Target, a bacterial DUF4258 domain-containing protein: MKSEKINLSAHAKRVIFERNIKHKWIEDTINNPDKREPDSTDTSIEHRLKIIEEYGSRVLRVICKKNIEPTLVITTFFDRREKGKLK

Starting antibody Fv: VH: EVQLQQSGVELVRAGSSVKMSCKASGYTSTSKFFNWVKQRPGQGLEWIGYNNANSGITTYNEKFKGKTTLTVDKSSNTAYMQLRSLTSEDSAVYFCARRNEDNTDGIKEYWGQGTTLTVSS VL: DIQMTQIPSSLSASLGDRVSISCRASQDVTYTHNWYQQKPDGTIKLLIYFTDLLASGVPSRFSGSGSGTDYSLTISNLEQEDIATYFCQQQYDSYTTFGGGTKLEIK

A model of the two together, with the target as the first chain:
């Protein structure tokens, strides 16, 4: 299976490093999200969410630009409000 | 200024346990990741695991599961590492480290001075 | 686990030289590759994160490059203070691993 290529903004690179987020978690979320949401204010932006079982089953939220190749990740973080709400 | 102050030199007998500390000061961020790294004399760096004080999540290198316990005391902003069933292979310098999470220009990672552990038979 | 192989294990060079250190990962780490410096007194410092981005306060004579499985650290205009051991690190998966280190000496 071929993974979707992703591109990281400068901001995303900083927060991924600072927050100890593994690149594989971002790939898994982009390629096989548990949930997708449109952004509330920008129709070109989508949120992809995935439960990361190896990280206490916390939910990773990846904010990305739609309909661009490769997919641009704008930022990412663990969303505490989503814990226990997916699936 | 961010500082990581580690506990002092430990000389302990084989078979016993030891608990060392890493106290963080100067942090204002909401995220409190503590990474732990082992270095045996004349050897390279080996990642032990990390602990997130806010979530309570601890992630271990598989090699150190069962050997180590990582904890954090939120009130004192102090991370602890306990090593059990000590052998001579546990003699090393142990470092803690944290990354700057202020989302400012420039990335920094802060390292403690290391705790030297010597295990005697 | 992702294995990180550094070459050379040790290196001797002269002041003002340009040196390069190689780090090969056992699988594609997709630019999630960092470099660290350990001075002879044991102190450790982040140099490069995300392949080629300098950490705060790191001199521009340090640079990183690479992609996929192959990464390198280059030190231009070598200075006395650059005597150290250098380690690569991957942050791709859950099991962060370091390379074996490269000891740099100045003649």
């Amino acid at each position: 299976m071929k993974s979707e290529k992703i591109n990281l903004s400068a901001h995303a690179k900083r927060v991924i490093f600072e927050r100890n987020i593994k690149h594989k978690w971002i790939e898994d979320t982009i390629n096989n999200p548990d949930k997708r949401e449109p952004d509330s204010t920008d129709t070109s932006i989508e949120h992809r969410l995935k439960i990361i079982e190896e990280y206490g089953s916390r939910v990773l939220r990846v904010i990305c630009k739609k309909n661009i190749e490769p997919t641009l990740v704008i930022t990412t973080f663990f969303d505490r409000r989503e814990k226990g709400k997916l699936k | 200024e961010v500082q990581l102050q580690q506990s002092g030199v430990e000389l302990v007998r084989a078979g016993s346990s030891v608990k060392m500390s890493c106290k963080a000061s100067g942090y204002t961020s909401t995220s409190k990741f503590f990474n732990w790294v082992k270095q045996r004399p004349g050897q390279g760096l080996e990642w032990i695991g990390y602990n997130n004080a806010n979530s309570g999540i601890t992630t271990y290198n598989e090699k150190f599961k069962g050997k180590t316990t990582l904890t954090v005391d939120k009130s004192s902003n102090t991370a602890y590492m306990q090593l059990r069933s000590l052998t001579s292979e546990d003699s090393a310098v142990y470092f803690c480290a944290r990354r700057n999470e202020d989302n400012t220009d420039g990335i920094k990672e802060y390292w403690g001075q290391g705790t030297t552990l010597t295990v005697s038979s | 686990d992702i294995q990180m192989t550094q070459i050379p294990s040790s290196l001797s060079a002269s002041l003002g030289d340009r040196v390069s250190i190689s780090c090969r990962a056992s699988q594609d780490v997709t630019y999630t590759h960092n470099w660290y410096q350990q001075k002879p007194d044991g102190t450790i410092k982040l140099l490069i994160y995300f392949t080629d981005l300098l950490a705060s306060g790191v001199p521009s004579r340090f640079s990183g490059s690479g992609s996929g499985t192959d990464y390198s650290l280059t030190i231009s205009n070598l200075e006395q203070e650059d005597i150290a051991t250098y380690f690569c690190q991957q942050q791709y998966d859950s099991y962060t691993t370091f390379g074996g280190g490269t000891k740099l000496e100045i003649k």

The site comprised helical residues including Lys13, Arg14, Phe17, Glu18, Arg19, His23, Lys24 and Glu27, loop residues including Asn20, Lys22, Glu54, Tyr55 and Gly56, and the strand residues Leu8 and Arg58. Antibody residues are labelled heavy or light and numbered sequentially along each chain, and unlabelled residues are the target's. All structures and binding outcomes were computed predictions, not measurements.

The first candidate, light Gln91→Asn, improved predicted binding over the starting design and became the running best. In CDR-L3, the glutamine had hydrogen-bonded to the backbone of Ile16 and Ile21, whereas the shorter asparagine bonded to Lys22. Light Asn34 also lost its packing on Phe17. The shorter amide may have fitted this spot more comfortably.

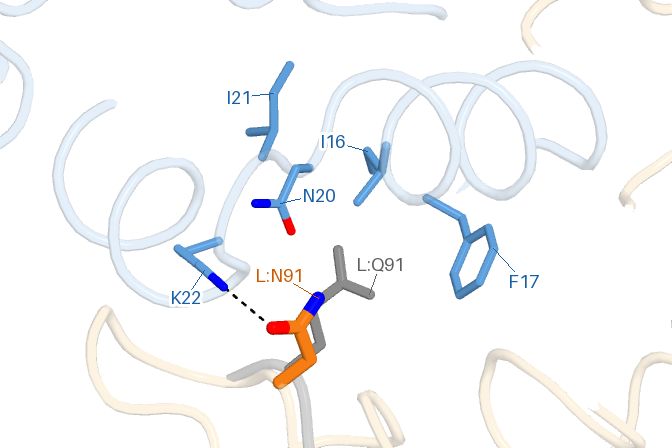
Light Gln91→Asn near Ile16, Ile21 and Lys22, with the old side chain gray, the new one orange and target residues blue. The close-ups each come from a single predicted structure, whose polar contacts are dashed; a bond that most other predictions lack is treated as absent in the text.

Heavy Thr59→Phe / light Asn34→Tyr / light Asn91→Trp left predicted binding unchanged. Heavy Phe59 reached Lys22, Trp25 and Glu54, and light Tyr34 lay against Phe17. Light Trp91 exchanged the hydrogen bond to Lys22 for one to the Ile21 backbone, and packed on Asn20 and Lys22. The added aromatic contact brought no net gain.

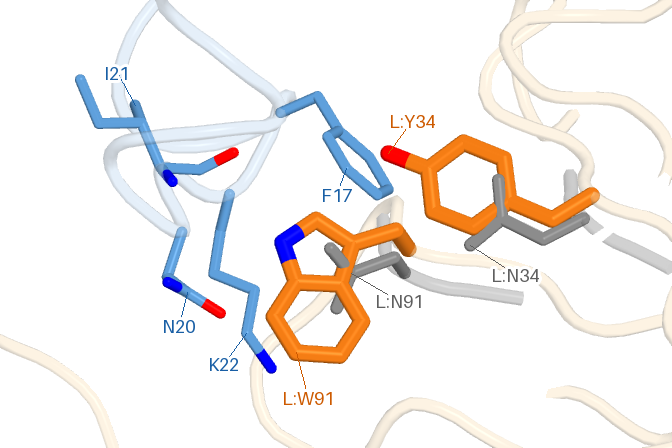
Light Asn91→Trp and light Asn34→Tyr near Phe17, Asn20, Ile21 and Lys22.

Predicted affinity fell with light Leu53→Val / light Asp93→Leu. In CDR-L2, valine only grazed Lys13, where leucine had packed. Light residue 93 stayed against Lys24 but no longer offered an opposite charge. Either substitution could have been responsible.

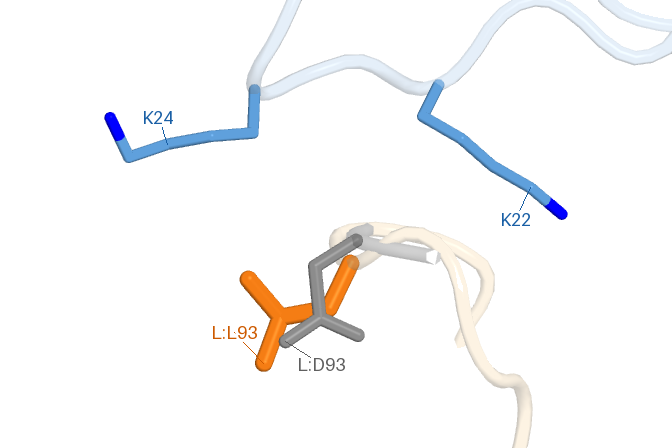
Light Asp93→Leu near Lys22 and Lys24.

Light Thr30→Lys made no appreciable difference to predicted affinity. This CDR-L1 position kept its contact with His23, and its hydrogen bond to Glu27 became a salt bridge. Exposed charge pairs often gain little because water already solvates both partners well.

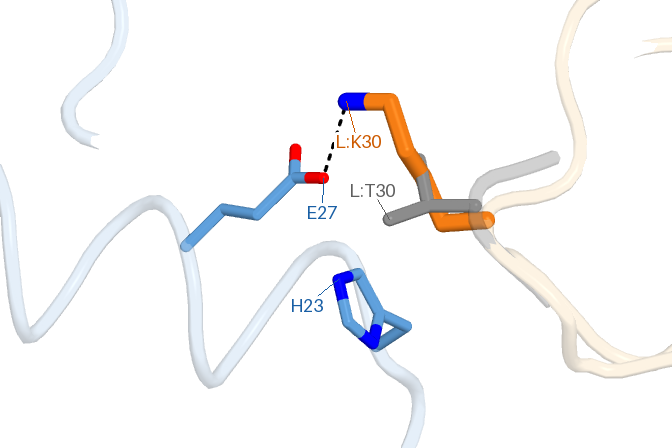
Light Thr30→Lys near His23 and Glu27.

The candidate with light Leu53→Pro was expected to be a weaker binder. Like valine, proline hardly reached Lys13, suggesting that a longer aliphatic side chain was useful here, although proline may also have strained the loop. The hydrogen bond from light Thr96 to Lys22 disappeared too, but it had also been lost in candidates with unchanged outcomes.

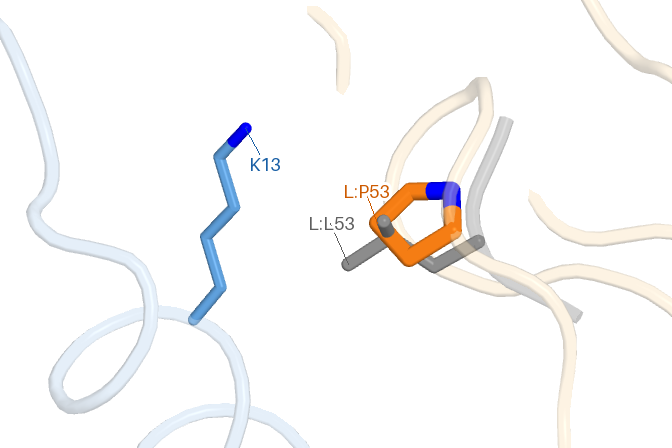
Light Leu53→Pro near Lys13.

With light Thr30→Glu, predicted binding was again about the same. Glutamate lay against Lys2 and His23, while the hydrogen bond to Glu27 gave way to a close pairing of like charges. The position seemed indifferent to the sign of its charge.

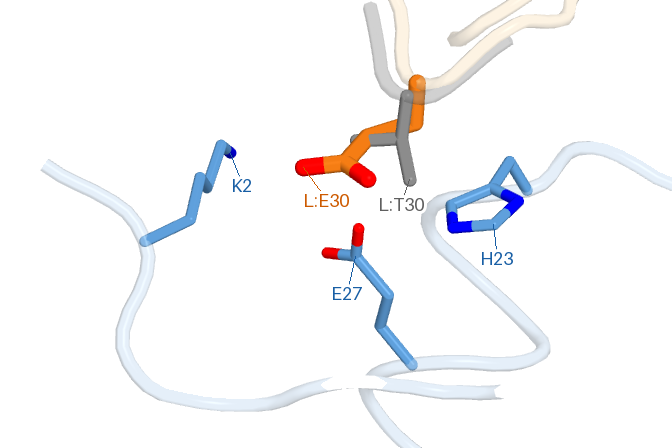
Light Thr30→Glu near Lys2, His23 and Glu27.

Heavy Asn103→His neither raised nor lowered predicted affinity. The CDR-H3 asparagine had only brushed Arg14 and Glu18. Histidine packed on both and hydrogen-bonded to Glu18, but these new contacts yielded no evident benefit.

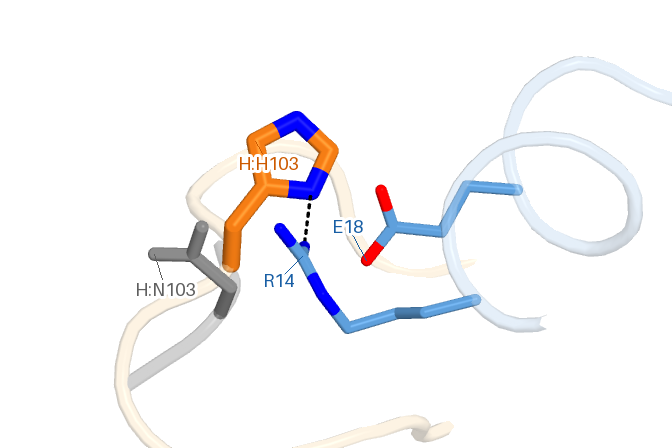
Heavy Asn103→His near Arg14 and Glu18.

Heavy Asp102→Gly / light Thr32→Ser increased predicted affinity, and both substitutions entered the running best. The CDR-H3 aspartate had made no consistent target contact, and glycine only skimmed Glu18. In CDR-L1, serine touched His23 less than threonine had. The contacts did not explain the gain, and neither substitution was tested alone.

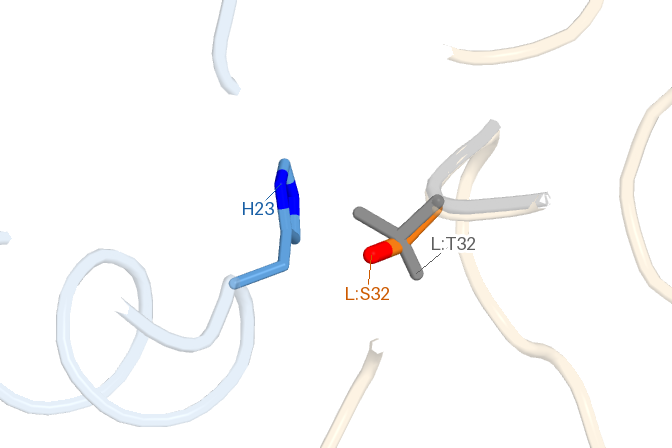
Light Thr32→Ser near His23.

Predicted affinity rose with heavy Phe33→Asp / heavy Arg99→Pro / heavy Gly102→Asp, which became the running best. In CDR-H1, heavy Phe33 had rested on Arg19 and Asn20, whereas aspartate hydrogen-bonded to Asn20 and Tyr55. In CDR-H3, proline gave up the arginine's hydrogen bonds to Asn20 and the Phe17 backbone, and packed on Phe17 and Glu18. The restored heavy Asp102 now formed a salt bridge with Arg19, despite lying near Glu18.

Heavy Lys32 and heavy Asn100 also gained hydrogen bonds to Glu18, the former to its backbone, while heavy Asn52 lost its bond to Tyr55. Polar partners around Asn20 and a more rigid CDR-H3 may have helped, but no single substitution could be credited.

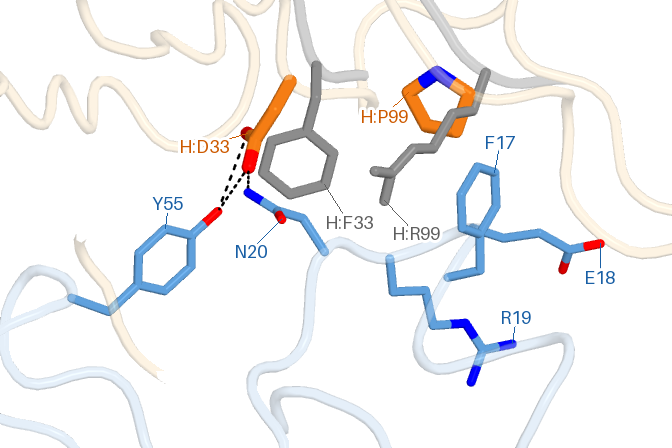
Heavy Phe33→Asp and heavy Arg99→Pro near Phe17, Glu18, Arg19, Asn20 and Tyr55.

Light Asn91→Ser left predicted binding essentially level. Serine lost the hydrogen bond to Lys22 and made only marginal contact there, while light Ser32 gained a bond to His23. The asparagine's bond to Lys22 therefore appeared dispensable in this design.

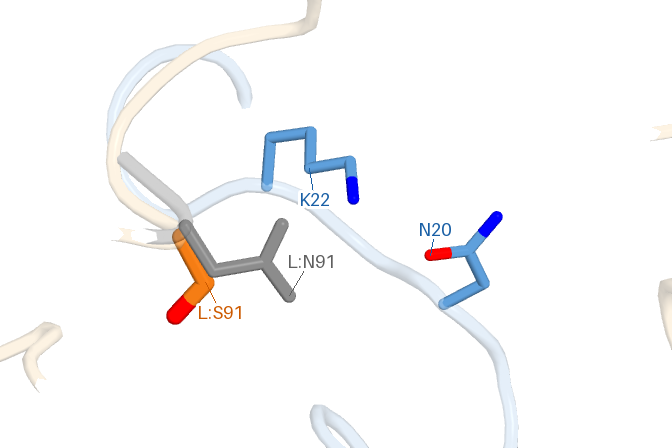
Light Asn91→Ser near Asn20 and Lys22.

Light Tyr49→Asp / light Asn91→Asp / light Tyr92→Gln sharply reduced predicted binding, and the complex could not be modelled with confidence. Light Tyr92 had packed on His23, Lys24 and Glu27, with backbone hydrogen bonds to the first two and a further bond to Glu27. Light Asn91 had bonded to Lys22, and light Tyr49 had sat loosely by Lys13, Arg14 and Phe17. Removing the ring from light Tyr92 or placing a charge beside Phe17 could have been costly, but the effects were not separable.

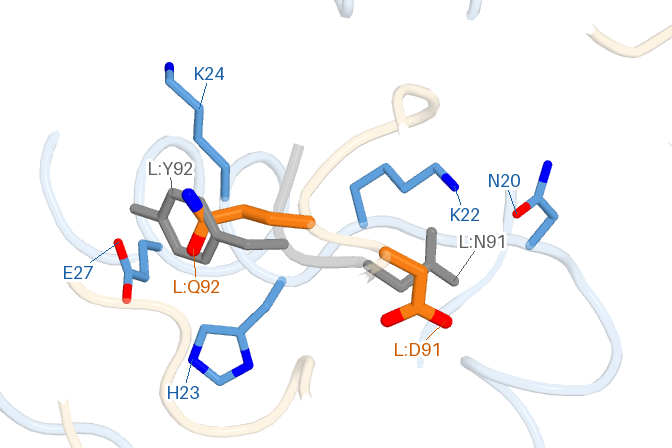
Light Tyr92→Gln and light Asn91→Asp, overlaid on the earlier pose, near Asn20, Lys22, His23, Lys24 and Glu27.

Light Tyr49→Leu decreased predicted affinity. At this framework position, leucine packed on Phe17 more closely than tyrosine had, but lost the slight contacts with Lys13 and Arg14. Heavy Ile107 also came away from Glu18. The tyrosine may have helped to shape the surface around Phe17.

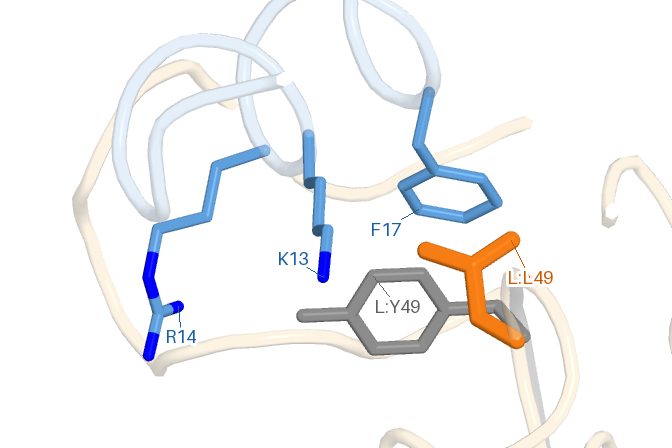
Light Tyr49→Leu near Lys13, Arg14 and Phe17.

Heavy Tyr50→Gln / heavy Asn100→Arg / heavy Lys108→Pro was expected to be a much weaker binder and had no reliable modelled pose. Previously, heavy Tyr50 in CDR-H2 had packed on Tyr55, heavy Asn100 had bonded to Glu18, and heavy Lys108 had just reached Phe17. Lost aromatic packing or a distorted CDR-H3 were both plausible causes.

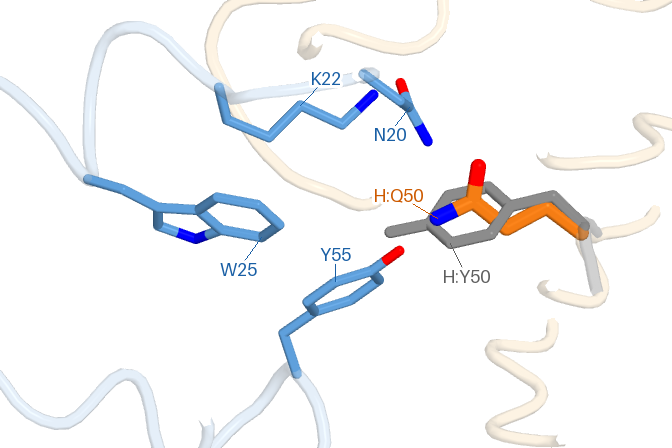
Heavy Tyr50→Gln, overlaid on the earlier pose, near Asn20, Lys22, Trp25 and Tyr55.

Predicted affinity held steady with light Leu53→Ile. Unlike valine and proline, isoleucine kept the packing on Lys13, consistent with a need for enough hydrocarbon to reach the lysine. Elsewhere, light Tyr49 gained hydrogen bonds to the target backbone, and heavy Asp102 lost its salt bridge.

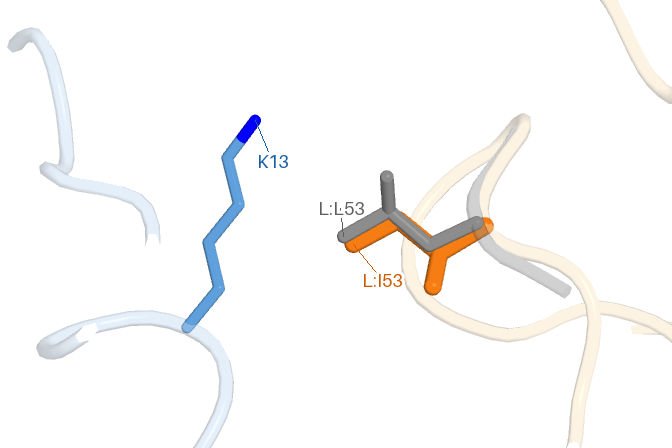
Light Leu53→Ile near Lys13.

Light Thr30→Arg was comparable to the running best in predicted binding. Arginine lay against His23 and replaced the hydrogen bond to Glu27 with a salt bridge, which, as with lysine, brought no advantage.

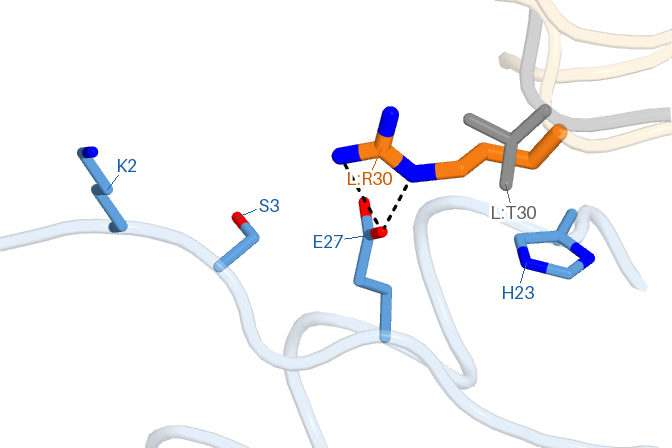
Light Thr30→Arg near Lys2, His23 and Glu27.

Heavy Lys108→Ile caused a large fall in predicted affinity, leaving no trustworthy model of the complex. The lysine's faint contact with Phe17 did not explain this. Since the candidate with proline here had also fallen steeply, lysine may have supported the conformation of CDR-H3.

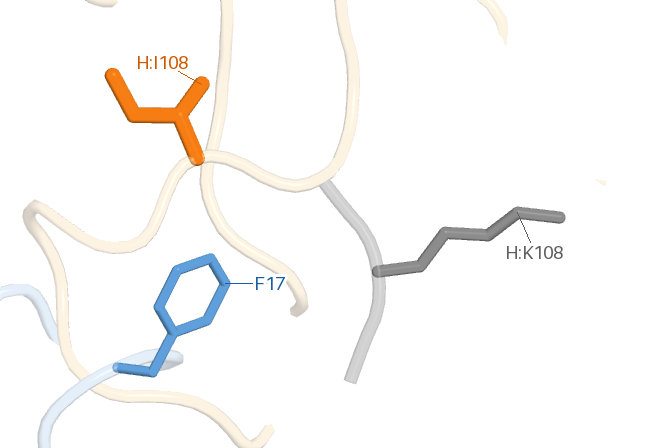
Heavy Lys108→Ile, overlaid on the earlier pose, near Phe17.

The best design overall carried heavy Phe33→Asp / heavy Arg99→Pro / light Thr32→Ser / light Gln91→Asn, with heavy Asp102 back as it began. Its predicted binding was far better than that of the starting design, and its interface was modelled confidently.

Final Fv: VH: EVQLQQSGVELVRAGSSVKMSCKASGYTSTSKDFNWVKQRPGQGLEWIGYNNANSGITTYNEKFKGKTTLTVDKSSNTAYMQLRSLTSEDSAVYFCARPNEDNTDGIKEYWGQGTTLTVSS VL: DIQMTQIPSSLSASLGDRVSISCRASQDVTYSHNWYQQKPDGTIKLLIYFTDLLASGVPSRFSGSGSGTDYSLTISNLEQEDIATYFCQQNYDSYTTFGGGTKLEIK

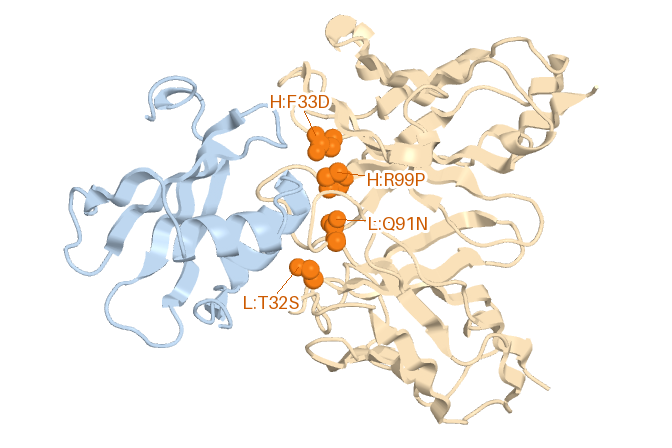
The final complex, with the target pale blue, the antibody pale orange and side chains that differ from the start as orange spheres.

Overall, the predictions favored nonpolar cover for Phe17, supplied by heavy Pro99, heavy Ile107 and light Leu46, with polar partners for Glu18, Asn20 and Tyr55 from heavy Lys32, heavy Asp33 and heavy Asn100. The best design also kept light Tyr92 across His23, Lys24 and Glu27, light Phe50 on Leu8 and Lys13, and heavy Tyr50 and heavy Ile57 on Tyr55, though these were not tested individually. Light position 53 suited leucine or isoleucine against Lys13, and light position 91 suited a small neutral polar residue such as asparagine or serine.

The predictions argued against valine or proline at light position 53 and against replacing light Tyr49 or heavy Lys108, despite their sparse contacts. Charges at light position 30 and the extra packing from larger rings were tolerated but offered no predicted gain.